# Minibinder replacements against aminoglycoside 6'-N-acetyltransferase I

The target is aminoglycoside 6'-N-acetyltransferase I from Bacilli.

Target sequence: MEKITCTTWNNHYLDEAIQLYLDVFTKDPWNDDITYDDITSYFERLLHMNTFEGYIALSESGALLAVSVGFIRPWYKGIEYHLDSFYMASDYQGKGVGTVFLNAIKKALCQKNIPSIVLDTDMGYPAEYFYRKNGFEQSENGVTLYGSTKNPS

Starting binder: MRRYRYNYEINSDEFALKLFEELIEALEESGGSEEYLEEAYELFEDYETADEEEKRKIVSELIDLIIEVEKAGIADIDLDIDPPFPPN

In silico complex, binder last:
């Protein structure tokens, strides 16, 4: 496996992270109808969080290979990394790089005394399989609830 | 209906059927796994007649079974699944 470097997020990589997101999610199987400005806005909202937390993986040449972005949840009985996006360059997929990157993230969080990662993903899709193979478990005692804040318009 | 989940139009049948295939083949090759094999076939039968919402639940149960089989040391199932995964 090519030697990769995993490290904490650095704003120097913002434009490259946005472009990588577009390169990945506008193609099969995702085919998202999104623009550079859409993804810029998404990243800006995350970066303005007081507890923003992110990680990157770089190739030997310094090219951006993978990104994880999210934030640290403020729960007073447990501090958790909420993993909001996790994506990587298509030509590195299917080679175990995602697991290597995830394990590096776990190590970094452990060193910061953040003992767990929380995420939401769709039931019965490949992402669930990936996370389950990497030690994630479904919450047994929780539910996710949706409520509108206003009438439809 | 999910408003904040990623939305791609992939028919998940291909992924699900590959998981069933890999698990059943591995269980058949391992021997001494009749109870797990029975569970796998029951999930598959349910899958064949399920609507899309129920199919996703059945696949999640199939993932549970795969993890259990691996923890039992009976088989290892390895589909090469890596990111990307869109935000929620």

Every structure and outcome here comes from computer prediction, and none has been measured in an assay.

## The binder's third helix and C-terminal loop

Step 1. If you make Phe15Leu, Arg56Phe, Ile63Phe and Leu79Met in the starting binder, predicted binding drops sharply. Leu15 loses the target's Tyr125 and Tyr129, and Met79 only grazes Tyr129. Phe56 stays against target Tyr125, while Phe63 shifts toward it and leaves Arg132. A poorer fit around Tyr129 may contribute. The start remains the running best.

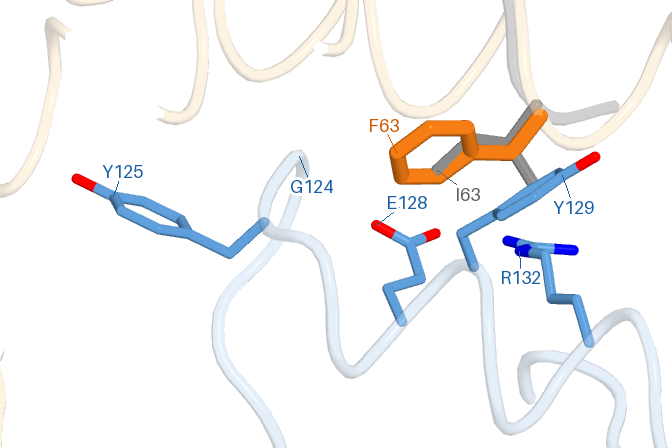
Ile63Phe beside target Glu128, Tyr129 and Arg132, with the old side chain gray, the new one orange and target residues blue. Throughout, dashed lines are the polar contacts of just the one model drawn; the text counts only contacts that most of the models share.

Step 2. The Ile10Tyr, Ile63Glu variant is predicted to engage the target less strongly than the running best. Tyr10 gains contacts, including target Trp30 and Tyr125. However, Glu63 loses the target's Arg132 and sits near its Glu128, where the negative charges probably repel. Both replacements are dropped.

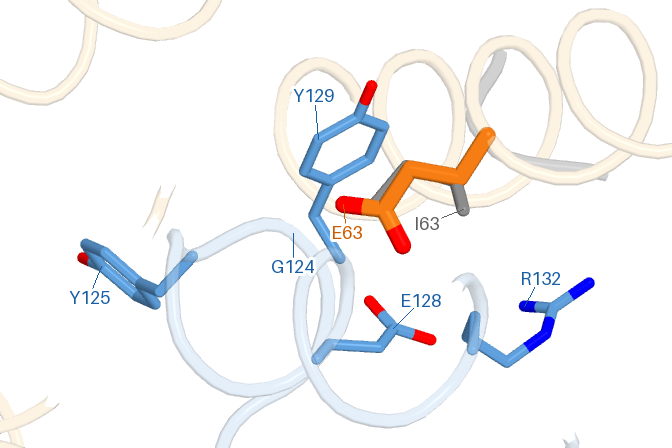
Ile63Glu near target Glu128, Tyr129 and Arg132.

Step 3. For this binder, Phe15Tyr with Pro84Gly greatly hinders predicted binding. Tyr15, in the first helix, loses target Tyr129. In the loop, Pro84 rests against the target's Val24, Phe25, Trp30 and Tyr87, and glycine has no side chain to fill that space. Binder Phe85 also loses its backbone hydrogen bond to target Phe86, suggesting a loosened loop. Neither replacement stays.

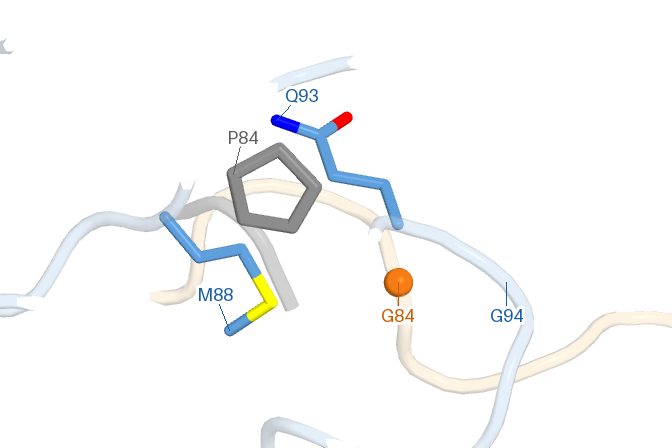
Pro84Gly near target Met88 and Gln93, with the old binder laid onto the new pose.

Step 4. If you make Ser60His and Pro84Asn, predicted binding goes up. His60 keeps serine's hydrogen bond to target Glu128 and also lies against that residue. Asn84 retains proline's hydrophobic neighbors and adds a hydrogen bond to the backbone of target Met88, which proline's side chain cannot offer. Either could help, and the pair becomes the running best.

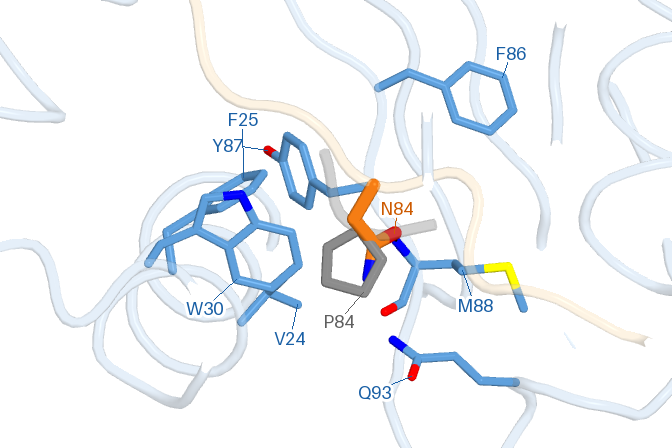
Pro84Asn among target Val24, Phe25, Trp30, Tyr87 and Met88.

Step 5. The variant with Arg2Gln, Ile63Leu, Asp80Gln and Asn84Lys is predicted to bind far less strongly than the running best. Lys84 leaves asparagine's pocket and just brushes target Gln93, perhaps being too long to fit. Leu63 loses target Arg132, and Gln80 gives up a hydrogen bond to the backbone of target Lys95. Position 2 has no lasting contact either way. All are discarded.

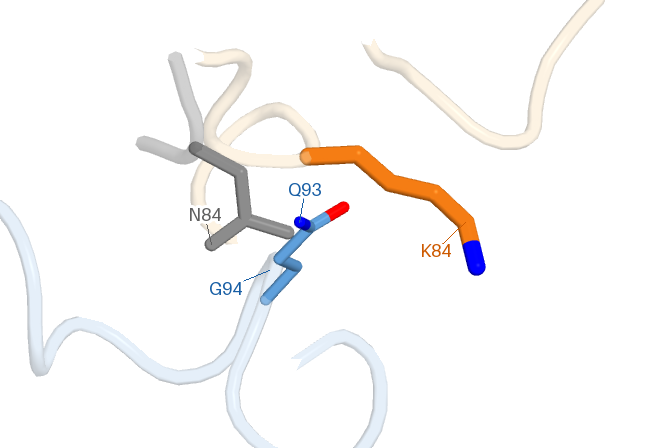
Asn84Lys near target Gln93 and Gly94, with the old binder laid onto the new pose.

Step 6. Together, Glu9Thr, Ile77Val, Ile81Val and Asp82Thr help predicted binding. In the loop, Val77 adds a backbone hydrogen bond to target Tyr129, and Val81 gains target Phe130. Thr82 meets the target's Trp30 and Pro126, where aspartate touched Gln93, while Thr9 makes only glancing contact. Small, branched side chains may seat the loop better, though no replacement is isolated. All four join the running best.

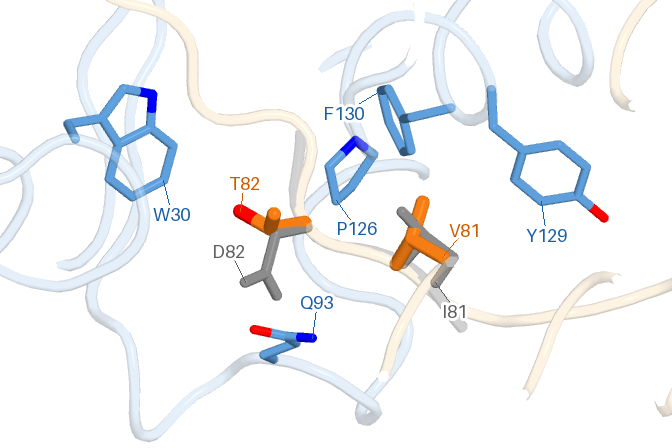
Asp82Thr and Ile81Val beside target Trp30, Pro126, Tyr129 and Phe130.

Step 7. If you make Tyr6Gln and Pro86Lys, predicted binding rises. Position 6 has no persistent contact before or after. Lys86 keeps proline's contacts with target Phe25 and Trp30, adds Tyr21 and forms a salt bridge with Asp32. Lysine plausibly suits this spot because its hydrocarbon stem can lie along aromatic rings while its charged tip reaches the acid. Both are carried forward.

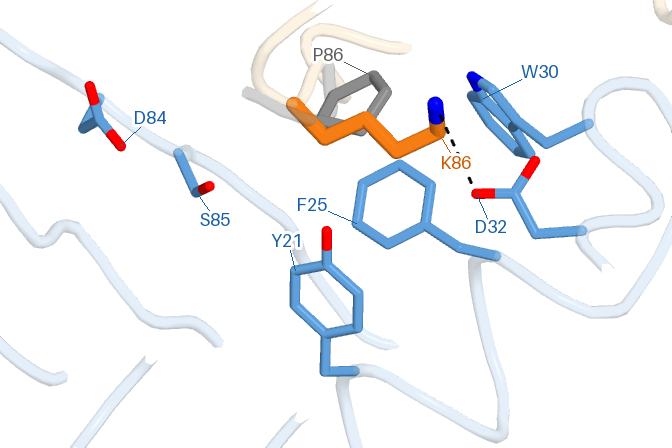
Pro86Lys with target Tyr21, Phe25, Trp30 and Asp32.

## The target's strands and the surface around its Trp30

Step 8. The Glu70Asp, Leu79Ala, Asp80Glu, Phe85Tyr variant is expected to bind much less strongly than the running best. The shorter Asp70 loses the salt bridge to target Lys133, while positions 79 and 80 keep their partners. Binder Phe85 nestles among the target's Leu83, Phe86, Leu119, Thr121 and Tyr131. Tyrosine gains hydrogen bonds to the target backbone but loses Tyr131, so its hydroxyl may displace the ring. The set is dropped.

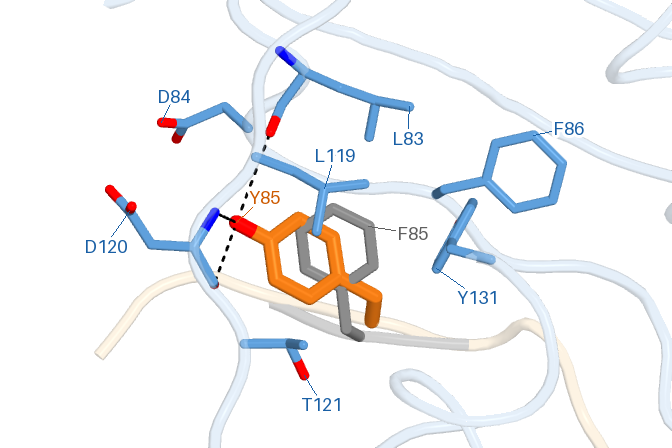
Phe85Tyr among target Leu83, Leu119, Asp120 and Tyr131.

Step 9. For this binder, Tyr8Trp with His60Ser is about neutral for predicted binding. In the first helix, Trp8 gains target Pro126 but loses tyrosine's hydrogen bonds to Pro29 and Trp30. Ser60 still hydrogen-bonds to target Glu128, though not to Gln138. Unless the changes cancel, histidine is dispensable, hinting that Asn84 mattered more in step 4. The running best is unchanged.

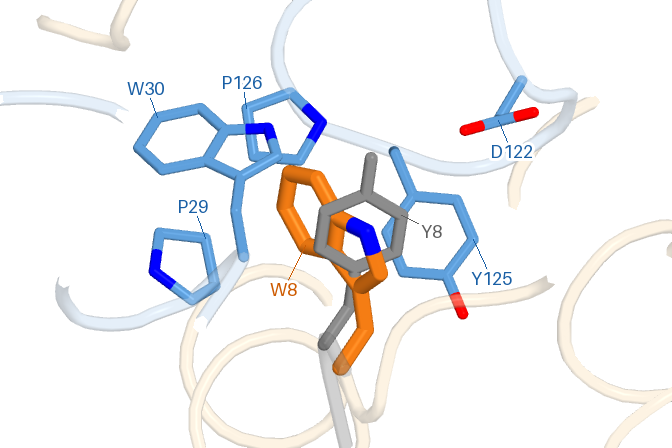
Tyr8Trp beside target Pro29, Trp30, Tyr125 and Pro126.

Step 10. If you make Tyr4Trp, Glu52Leu, Ile63Asn and Asn84Leu, predicted binding falls steeply. Leu84 loses target Val24 and Phe25, and cannot form asparagine's hydrogen bond to Met88. Asn63 keeps isoleucine's neighbors but puts a polar group against target Tyr129. Trp4 gains target Tyr125, which Leu52 no longer brushes. Positions 63 and 84 are the likelier causes, and nothing is kept.

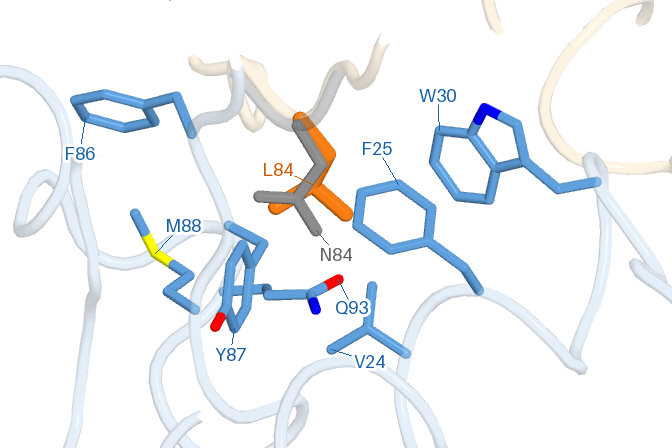
Asn84Leu among target Val24, Phe25, Trp30 and Met88.

Step 11. The Met1Phe, Tyr8Leu, Pro83Tyr, Phe85Leu variant is predicted to engage the target less strongly than the running best. Leu8 loses target Trp30, and the smaller Leu85 loses side-chain contact with target Leu83, Phe86 and Thr121. Tyr83 adds a hydrogen bond to the backbone of target Gly98, and position 1 stays marginal. Losing the rings at 8 and 85 may outweigh that gain. The set is discarded.

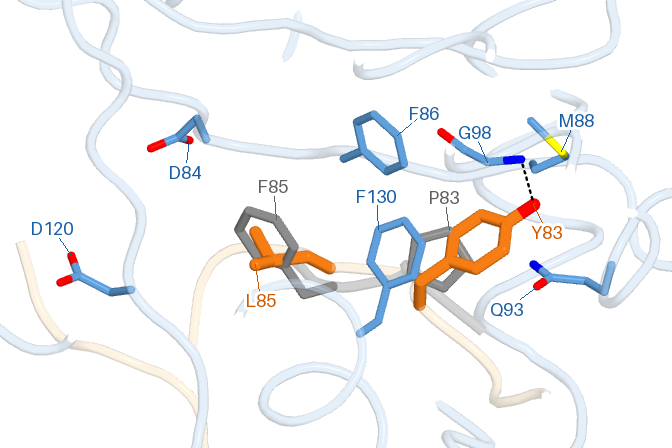
Phe85Leu and Pro83Tyr near target Phe86, Met88, Gly98 and Phe130.

## The Phe85 pocket and the target helix around Tyr129

Step 12. Together, Leu19Lys, Asp64His, Asp78Leu and Phe85Tyr greatly hinder predicted binding. Lys19 brings a charge to the hydrophobic contact with target Tyr129, and His64 trades a salt bridge with target Arg132 for a hydrogen bond. Leu78 gains a backbone hydrogen bond to Tyr129 as binder Leu79 loses one. Tyr85 loses target Leu119 and Tyr131, again suggesting a displaced ring. None stays.

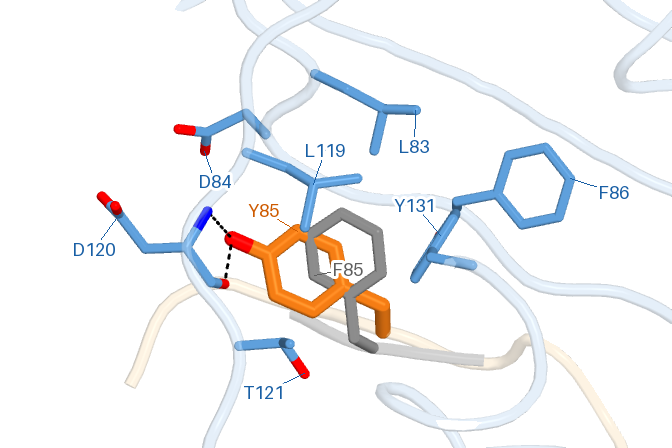
Phe85Tyr near target Leu119, Asp120, Thr121 and Tyr131.

Step 13. If you make His60Gly and Phe85Leu, predicted binding goes down. Gly60 cannot form the side-chain hydrogen bond to target Glu128 that serine and histidine share, and glycine tends to destabilize helices. Leu85 keeps its backbone hydrogen bond but loses side-chain contact with target Phe86 and Thr121, probably underfilling the pocket. Both are dropped.

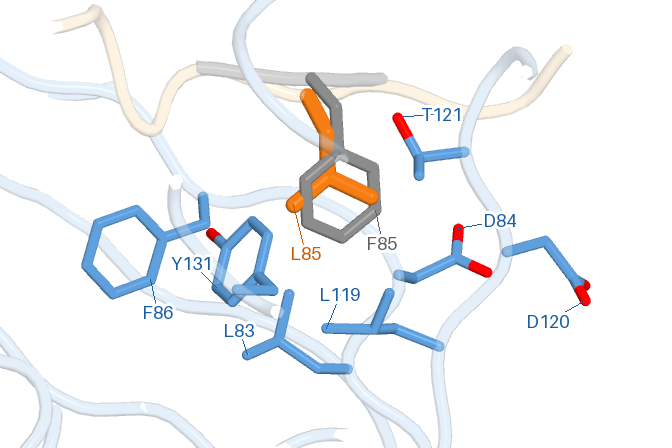
Phe85Leu among target Leu83, Phe86, Leu119 and Thr121.

Step 14. The Val59Asp, Ile63Leu, Glu70Asp, Phe85Ala variant is expected to bind far less strongly than the running best. Ala85 keeps only its backbone hydrogen bond, leaving the pocket unfilled, a likely cost. Leu63 again loses target Arg132, and Asp59 sets a charge against target Gly124. Asp70 keeps its salt bridge this time, so aspartate can reach target Lys133. The running best stands.

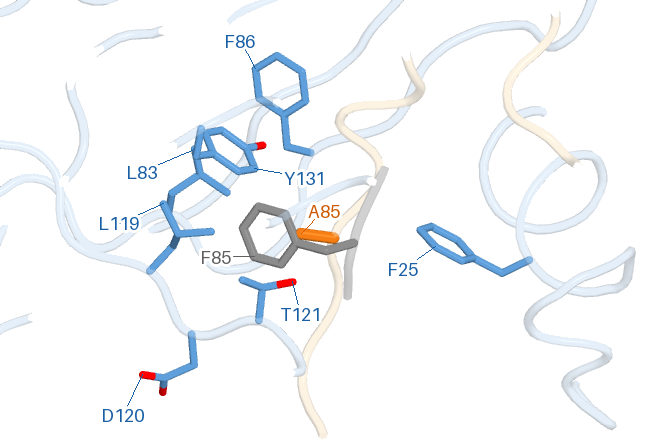
Phe85Ala among target Leu83, Phe86, Leu119 and Tyr131.

Step 15. For this binder, Asn84Arg with Phe85Tyr strongly hinders predicted binding. Arg84 hydrogen-bonds to target Asp28 and Gln93 but loses Tyr87 and the bond to Met88. Tyr85 retains only target Leu83 and Tyr131, and its backbone bond to Phe86 disappears. The larger side chains may push the loop out of place. Neither is kept.

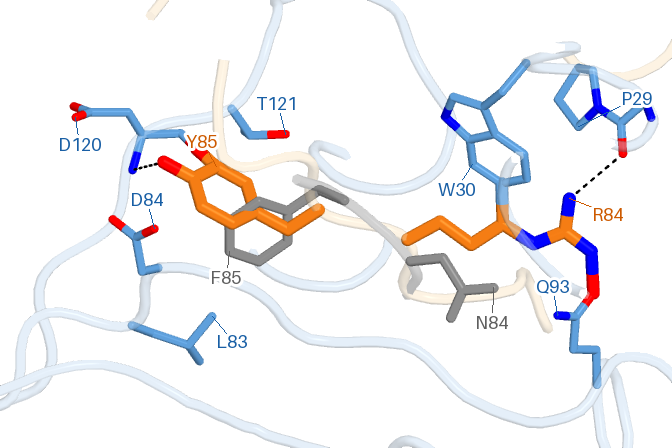
Asn84Arg and Phe85Tyr near target Asp28, Trp30, Leu83 and Gln93.

## What the target wants from a binder

The overall best comes from step 7 and carries Tyr6Gln, Glu9Thr, Ser60His, Ile77Val, Ile81Val, Asp82Thr, Pro84Asn and Pro86Lys. It is predicted to bind far better than the start, with a confidently modelled interface.

Best design: MRRYRQNYTINSDEFALKLFEELIEALEESGGSEEYLEEAYELFEDYETADEEEKRKIVHELIDLIIEVEKAGIADVDLDVTPNFKPN

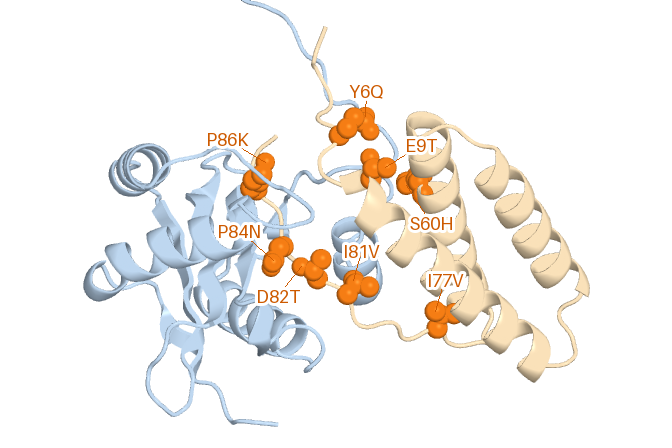
The final complex, with the target pale blue, the binder pale orange and side chains that differ from the start as orange spheres.

The predictions favor a closely fitted C-terminal loop: compact Val81 and Thr82, Asn84 bonding to the target's Met88 backbone, Phe85 filling the hydrophobic pocket, and Lys86 reaching target Asp32.

Along the target helix, they favor hydrophobic Phe15, Leu19, Ile63 and Leu79 around target Tyr129, and acids at binder positions 64 and 70 facing Arg132 and Lys133. Position 60 appears to suit a hydrogen-bonding partner for target Glu128, and position 8 an aromatic ring beside target Trp30.

They disfavor a negative charge near target Glu128, and glycine, leucine or long basic side chains at binder position 84. Every variant replacing Ile63 or Phe85 also fares worse, even with similar side chains. Because replacements always come in groups, these preferences for individual positions remain inferences.